The starting design is a 64-residue, three-helix minibinder set against holo-[acyl-carrier-protein] synthase from Gammaproteobacteria.

Target: MRILGIGTDLASIPRMAGLLERHGERLARRILHPVEWPGYHSSAAPAAFLARRFAAKEAASKALGVGVGAHMRFMDVGVDHDARGRPLLVFSGRAAETAGRLGVKESHISITDDRDYALAFVILQG

Starting binder: MDEIQRELRKANGPPLPPVDDAGMDEEQIMQAAMKLTRKQAKRHGFDMEKVEKLLDKAEKLMKQ

This is the structural model for those sequences.
Amino acid sequence: MRILGIGTDLASIPRMAGLLERHGERLARRILHPVEWPGYHSSAAPAAFLARRFAAKEAASKALGVGVGAHMRFMDVGVDHDARGRPLLVFSGRAAETAGRLGVKESHISITDDRDYALAFVILQG
Amino acid sequence: MDEIQRELRKANGPPLPPVDDAGMDEEQIMQAAMKLTRKQAKRHGFDMEKVEKLLDKAEKLMKQ
């Protein structure tokens, strides 16, 4: 398999907290994939959760070589977890169509954070 | 809807162009992607000491 794309991205947790305060659940609805809602509702740190998920989707869009828009929405990319708790990407809707056209067969993701930032790192292979 | 996306982009910066990976091996592509993220973080005024620590952690996890 060869690398089709790599993307990394950051999000500010304090800036996300400000957006969450202003927009409430409308912000989460703009960002979250259906598989991510149970984790969001159970999170003790919702701004950090959203920052992690936003960073993951921006990293995925960079790896796919597209911007969020006609070919990919934030809610069409999700972060789920395997049995060991490792993150994995889920592509739905137009993001799945785009990944399919590009020949994506495997994806790898890591998500790291501290008090101020969330960072996601995505590798797509096909 | 457009308002929330604009605010997200304002808070975190616009996306930079994809990495041109012509002639690069896997490690070179990874380092180029990390370099792009450093450039974006610096432009947006993020604390680069923290950014570097997070990038290091992410790279280690990707290599496991």

Helix 1 lays Ile4 and Leu8 against the target's helices, while helices 2 and 3 cover its strands. Between those two, binder Phe46 sits beside target Leu10 and Tyr117. However plausible they seem, all structures and binding effects here are computed, not measured. Each candidate mutates the baseline, the best binder so far.

## Candidate 1

Problem: With Leu54→Asn and Met62→His, would the binder hold the target more firmly?

Solution: No, the predicted hold is far weaker. In helix 3, Asn54 trades packing against target Thr112, Asp113, Tyr117 and Leu119 for hydrogen bonds to target Ile111 and Thr112. Binder His62 bonds to target Gln125 but leaves target Phe121. The polar bonds apparently cannot repay the lost hydrophobic packing.

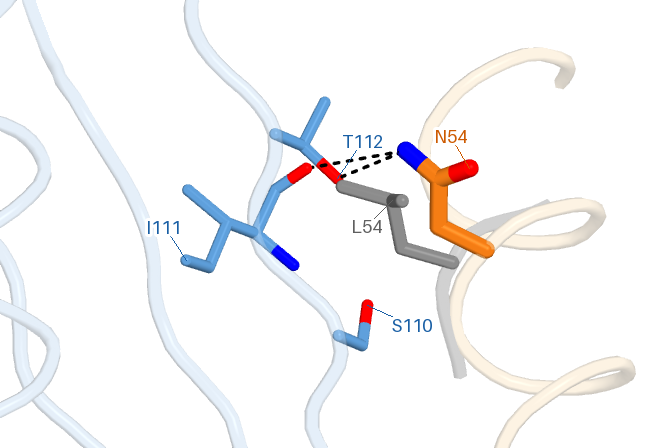
Leu54→Asn near target Ser110, Ile111 and Thr112, with the old binder overlaid on the new pose (old side chain gray, new orange, target blue). Throughout, dashed lines are the polar contacts of just the one model drawn; the text goes by what most predictions agree on, which may be fewer bonds.

## Candidate 2

Problem: Do Glu7→Gln, Ala41→Tyr and Leu54→Asn favour or disfavour binding?

Solution: They strongly disfavour predicted binding. The binder cannot be placed reliably, so no new contacts explain the result. Removing Glu7's charge beside target Arg22 and Leu54's hydrophobic surface may contribute.

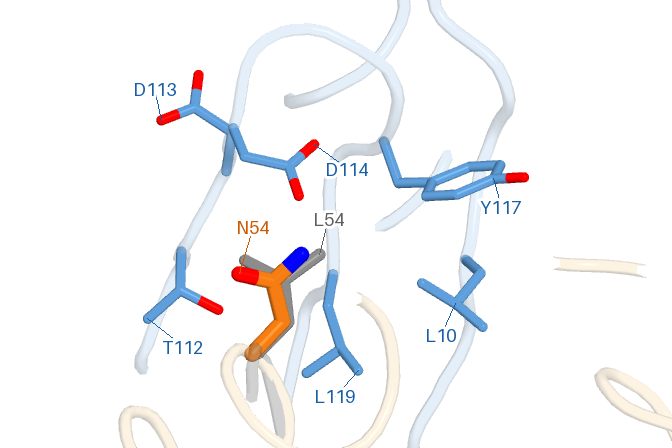
Leu54→Asn, overlaid on the earlier pose, near target Thr112, Tyr117 and Leu119.

## Candidate 3

Problem: Do Phe46→Asn, Lys57→Arg and Leu61→Val weaken or strengthen the association?

Solution: They weaken it in the model. Binder Asn46 keeps target Tyr117 but loses the ring's contacts with target Leu10, Ser12 and Arg15, and Val61 scarcely reaches target Ser110. These losses probably outweigh Arg57's new hydrogen bond to the target's Asp113 backbone.

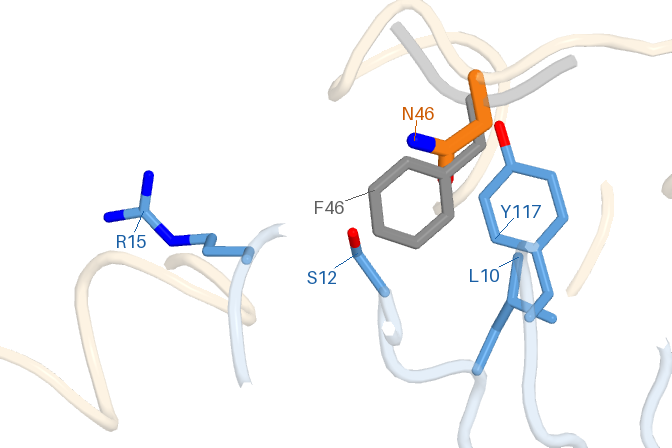
Phe46→Asn among target Leu10, Ser12, Arg15 and Tyr117.

## Candidate 4

Problem: Are His44→Asn and Phe46→Tyr predicted to improve on the baseline?

Solution: Yes, greatly, and both carry forward. Binder Tyr46 keeps phenylalanine's packing partners, while Asn44 retains only the backbone hydrogen bond to target Arg15. These local contacts hardly explain the gain. New hydrogen bonds elsewhere, from binder Asn12 to target Asp9 and binder Val19 to target Ile6, may help.

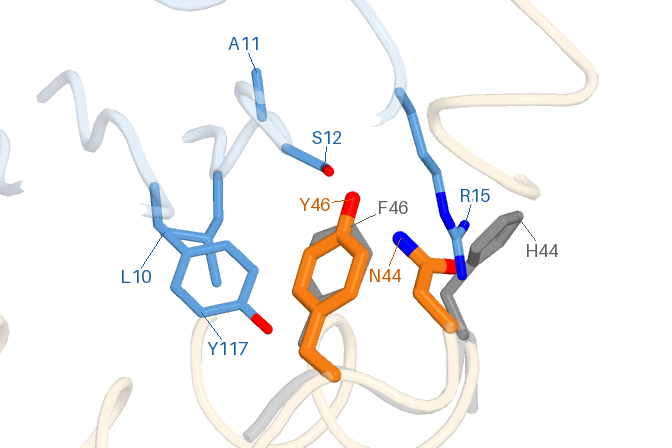
Phe46→Tyr and His44→Asn beside target Leu10, Arg15 and Tyr117.

## Candidate 5

Problem: Do Asp2→Asn, Arg9→Pro and Tyr46→Asp improve complementarity at the interface?

Solution: No, predicted binding worsens sharply. Binder Asp46 gains a salt bridge to target Arg15, but Asn2 loses one to target Arg30. The binder shifts, and its Leu8 leaves target Met16 and Leu19. Proline, lacking a backbone amide hydrogen, may distort helix 1.

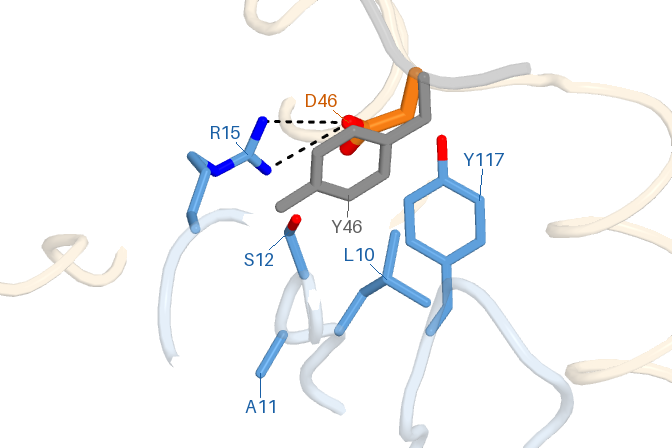
Tyr46→Asp beside target Leu10, Arg15 and Tyr117.

## Candidate 6

Problem: Do Leu8→Met, Leu36→Ala and Leu55→Ala damage binding?

Solution: They do; computed binding suffers badly. Binder Met8 reaches target Phe74 but gives up target Met16 and Leu19, suggesting that branched leucine fits this hydrophobic pocket better. Binder positions 36 and 55 only graze the target before and after, so their contacts explain little.

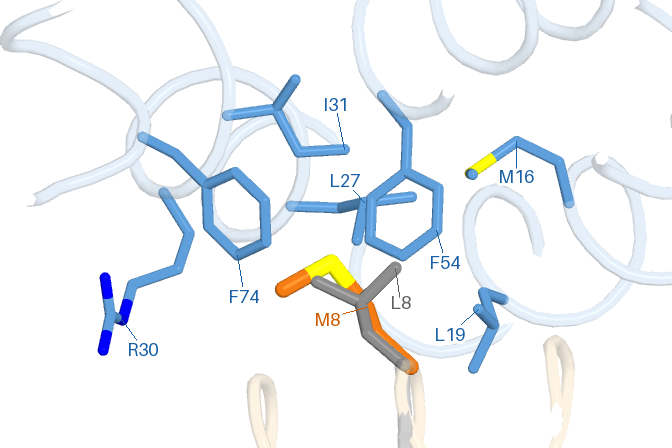
Leu8→Met among target Met16, Leu19, Phe54 and Phe74.

## Candidate 7

Problem: Would Ile4→Leu, Glu7→Gln, Tyr46→Glu and Leu54→Val give a firmer hold?

Solution: No, the modelled hold is much looser. Binder Leu4 loses target Arg26, and neutral Gln7 loses the salt bridge to target Arg22. Binder Glu46 pairs with target Arg15 but leaves target Leu10 and Ser12, while Val54 keeps leucine's partners. Several losses probably add up.

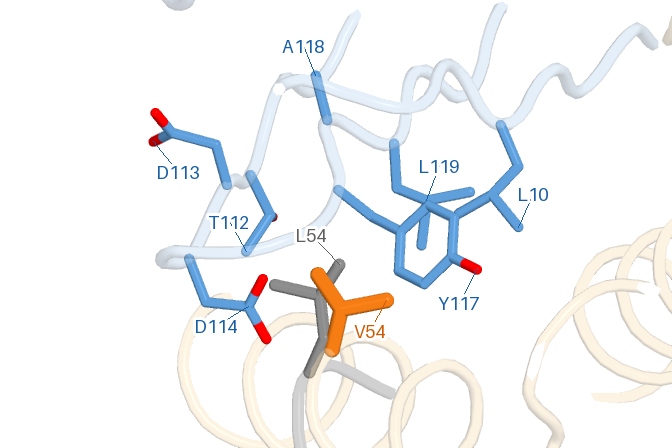
Leu54→Val against target Thr112, Asp113, Asp114 and Tyr117.

## Candidate 8

Problem: Is binding favoured or disfavoured by Asp47→Met and Leu54→His?

Solution: It is predicted to be strongly disfavoured. Both residues add contacts, including hydrogen bonds from His54 to target Thr112 and Asp114. Burying a polar ring may cost more than these return, and binder Glu7 also loses its grip on target His23.

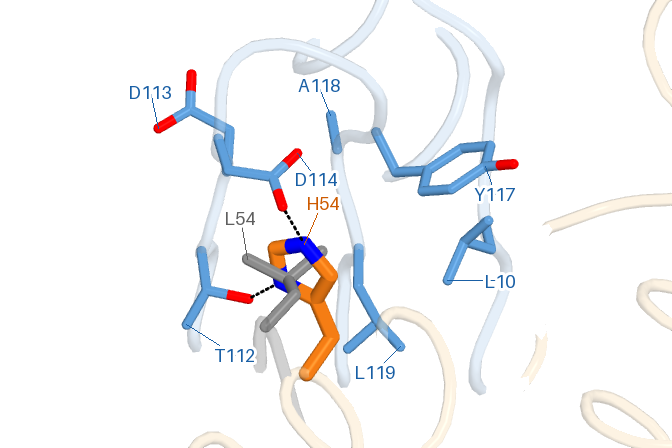
Leu54→His near target Thr112, Asp114 and Leu119.

## Candidate 9

Problem: Is the association stronger or weaker with Asn12→Phe, Pro15→Glu and Tyr46→Phe?

Solution: Weaker, by prediction. Binder Phe12 packs more widely but forfeits the hydrogen bond to target Asp9, and binder Leu8 loses target Leu19 and Leu27. Binder Glu15 approaches target Glu58, which may repel it. The ring at 46 keeps its partners.

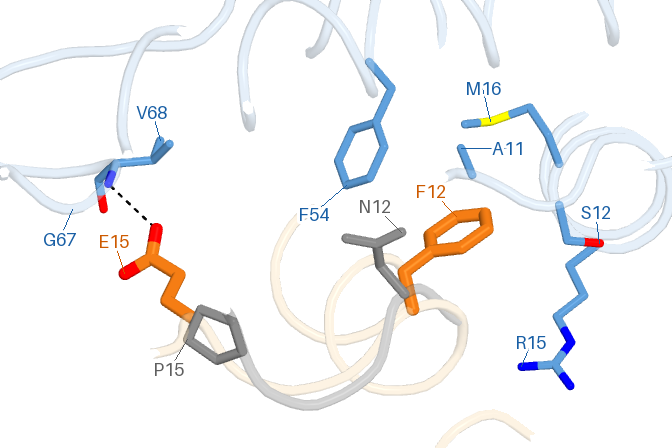
Asn12→Phe and Pro15→Glu near target Met16, Phe54, Gly67 and Val68.

## Candidate 10

Problem: Is the variant with Glu7→Asp, Asp21→Val and Lys57→Arg a predicted improvement?

Solution: Yes, and it becomes the baseline. Binder Asp7, shorter but still acidic, keeps the salt bridge to target Arg22 and hydrogen bond to target His23. Binder Arg57 matches lysine's contacts, and Val21 only brushes the target. The gain may arise elsewhere, as binder Glu26 and Ile29 settle on target Ile3, and Met30 on target Phe121.

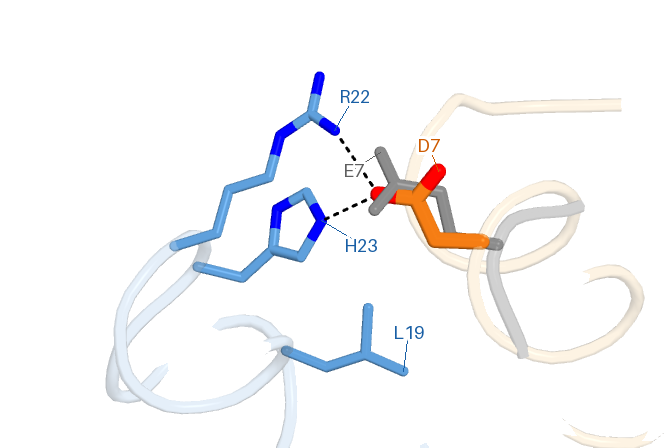
Glu7→Asp beside target Leu19, Arg22 and His23.

## Candidate 11

Problem: Do Asp2→Tyr, Leu8→Tyr and Ala33→Gly make the surfaces fit better?

Solution: No, computed binding is far worse. Binder Tyr8 keeps only target Phe54, and seems too bulky or polar for leucine's pocket. Binder Tyr2 loses the salt bridge to target Arg30, and Gly33 has no side chain to rest on target Ile6.

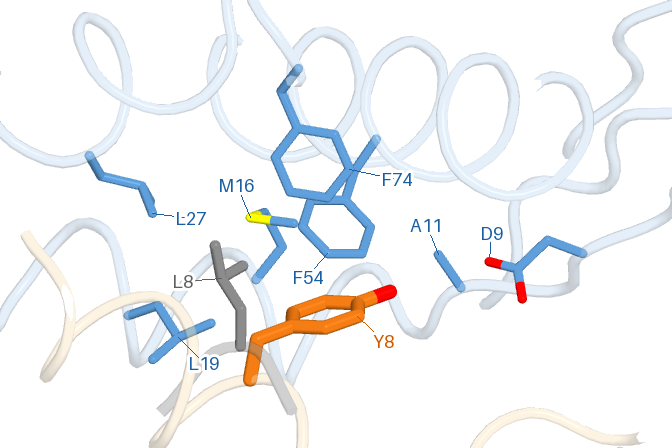
Leu8→Tyr near target Met16, Leu19, Leu27 and Phe54.

## Candidate 12

Problem: Is binding harmed by Asn12→Glu, Glu26→Gln, Tyr46→Glu and Leu55→Gly?

Solution: No, predicted binding is about level, and the baseline stays. Binder Glu12 forms a salt bridge with target Lys62, perhaps offsetting repulsion from target Asp9 and Glu58. Binder Gln26 and Gly55 lose packing, but Glu46 still lies against target Leu10 and Tyr117, so a ring there appears dispensable in this combination.

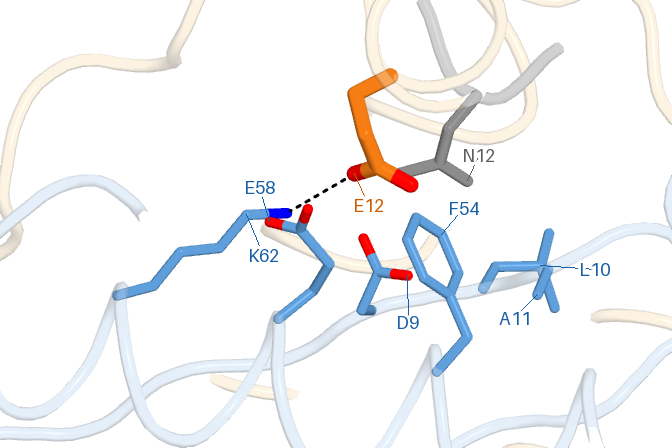
Asn12→Glu among target Asp9, Phe54, Glu58 and Lys62.

## Candidate 13

Problem: Would the binder grip more firmly with Ile29→Ala, Ala33→Leu, Leu36→Gln and Thr37→Ser?

Solution: Yes, a firmer grip is predicted, and all four helix 2 mutations join the baseline. Where alanine meets only target Ile6, Leu33 also covers target Gly7, Thr8, Phe121 and Ile123. Filling this largely hydrophobic patch plausibly outweighs the packing lost at 29, though no candidate isolates it. Binder Ser37 preserves the hydrogen bond to target Thr8, which Gln36 merely skims.

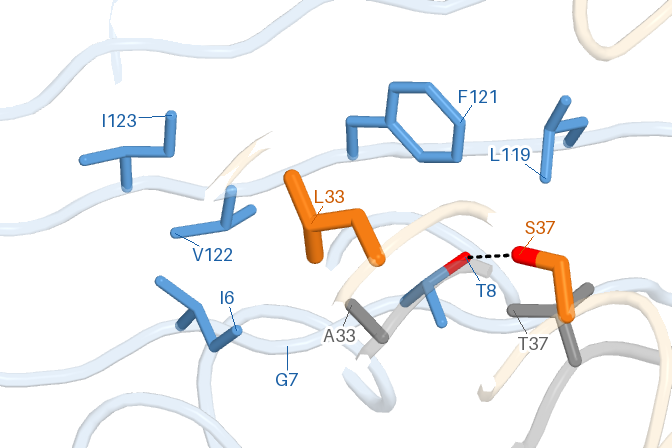
Ala33→Leu and Thr37→Ser against target Ile6, Thr8, Phe121 and Ile123.

## Candidate 14

Problem: Do Ile4→Asn, Asn12→Ile and Ala58→Ile work for or against binding?

Solution: Against it, in the model. Binder Asn4 loses packing on target His23, Arg26 and Leu27, and the Ile12 side chain cannot hydrogen-bond to target Asp9. Binder Ile58 spreads further over the target's strands, apparently without compensating.

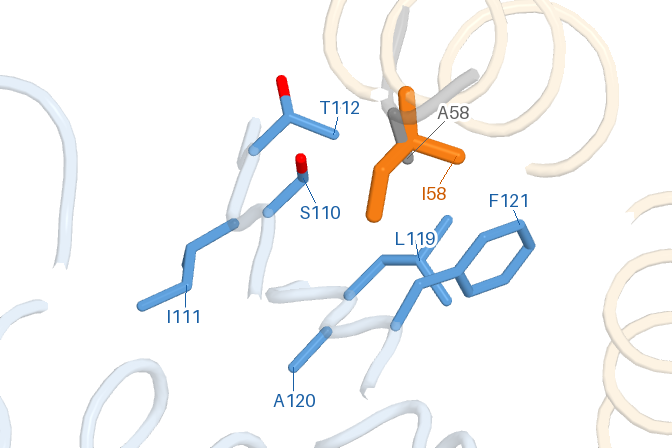
Ala58→Ile over target Ser110, Thr112, Leu119 and Phe121.

## Candidate 15

Problem: Do Asp2→Asn and Gln36→Tyr strengthen or weaken the association?

Solution: Neither; the prediction hardly moves, and the baseline stays. Binder Tyr36 rests against target Thr8 and Lys62 and hydrogen-bonds to the latter, while Asn2 loses the salt bridge to target Arg30. The effects may cancel.

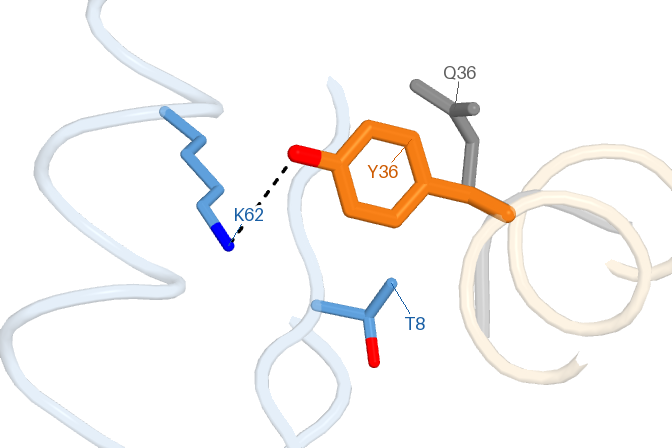
Gln36→Tyr beside target Thr8 and Lys62.

## Candidate 16

Problem: Are Leu33→Lys and Leu54→Val expected to improve on the baseline?

Solution: No, they are a predicted step backward. Binder Lys33 loses target Gly7 and Thr8 and brings a charge to a hydrophobic patch, while the shorter Val54 loses target Asp113 and Tyr117. Either could account for the decline.

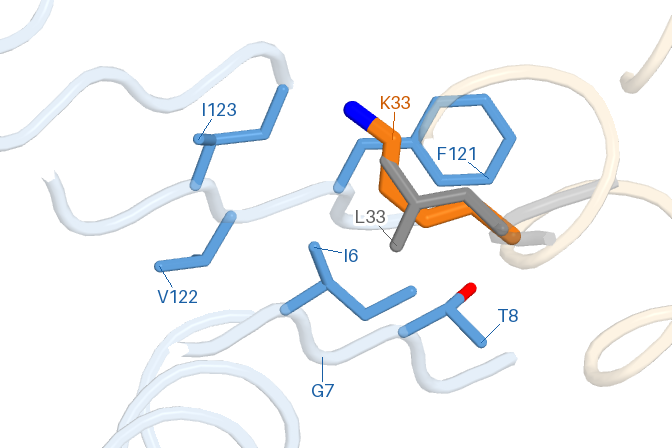
Leu33→Lys against target Ile6, Phe121 and Ile123.

## What the target asks of a binder

Candidate 13 is the best overall, with a confidently modelled interface and far better predicted binding than the start.

Final binder: MDEIQRDLRKANGPPLPPVDVAGMDEEQAMQALMKQSRKQAKRNGYDMEKVEKLLDRAEKLMKQ

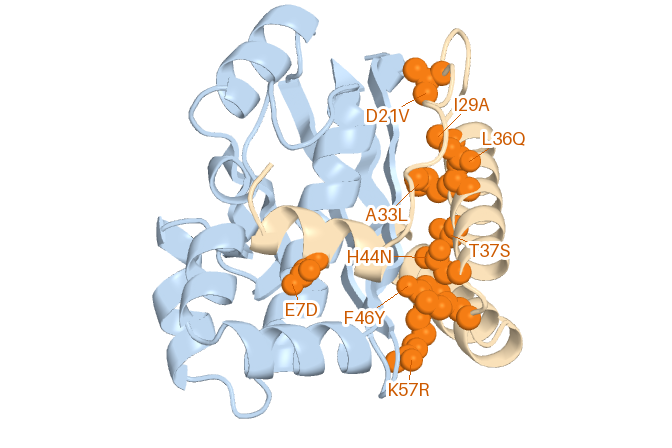
The final complex, with the target pale blue, the binder pale orange and side chains that differ from the start as orange spheres.

The predictions favour hydrophobic anchors on all three helices, although every candidate combines mutations, so individual roles are inferred. Binder Ile4 and Leu8 suit the target's helical surface around Leu27. Binder Leu33 covers target Ile6, Phe121 and Ile123, while binder Leu54 and Met62 lie along the strands. In the loop, Tyr46 alongside Asn44 is favoured, although glutamate at 46 is tolerated in one combination.

Around these anchors, the predictions favour acids at binder positions 2 and 7 facing target Arg30 and Arg22, asparagine at 12 for target Asp9, and a small hydroxyl side chain at 37 for target Thr8.

They argue against replacing Leu8 or Leu54, since every candidate that does so falls behind. They also caution against polar residues at 4 and 62, lysine at 33 and proline within helix 1. On this target, a new hydrogen bond seldom appears to repay lost hydrophobic packing.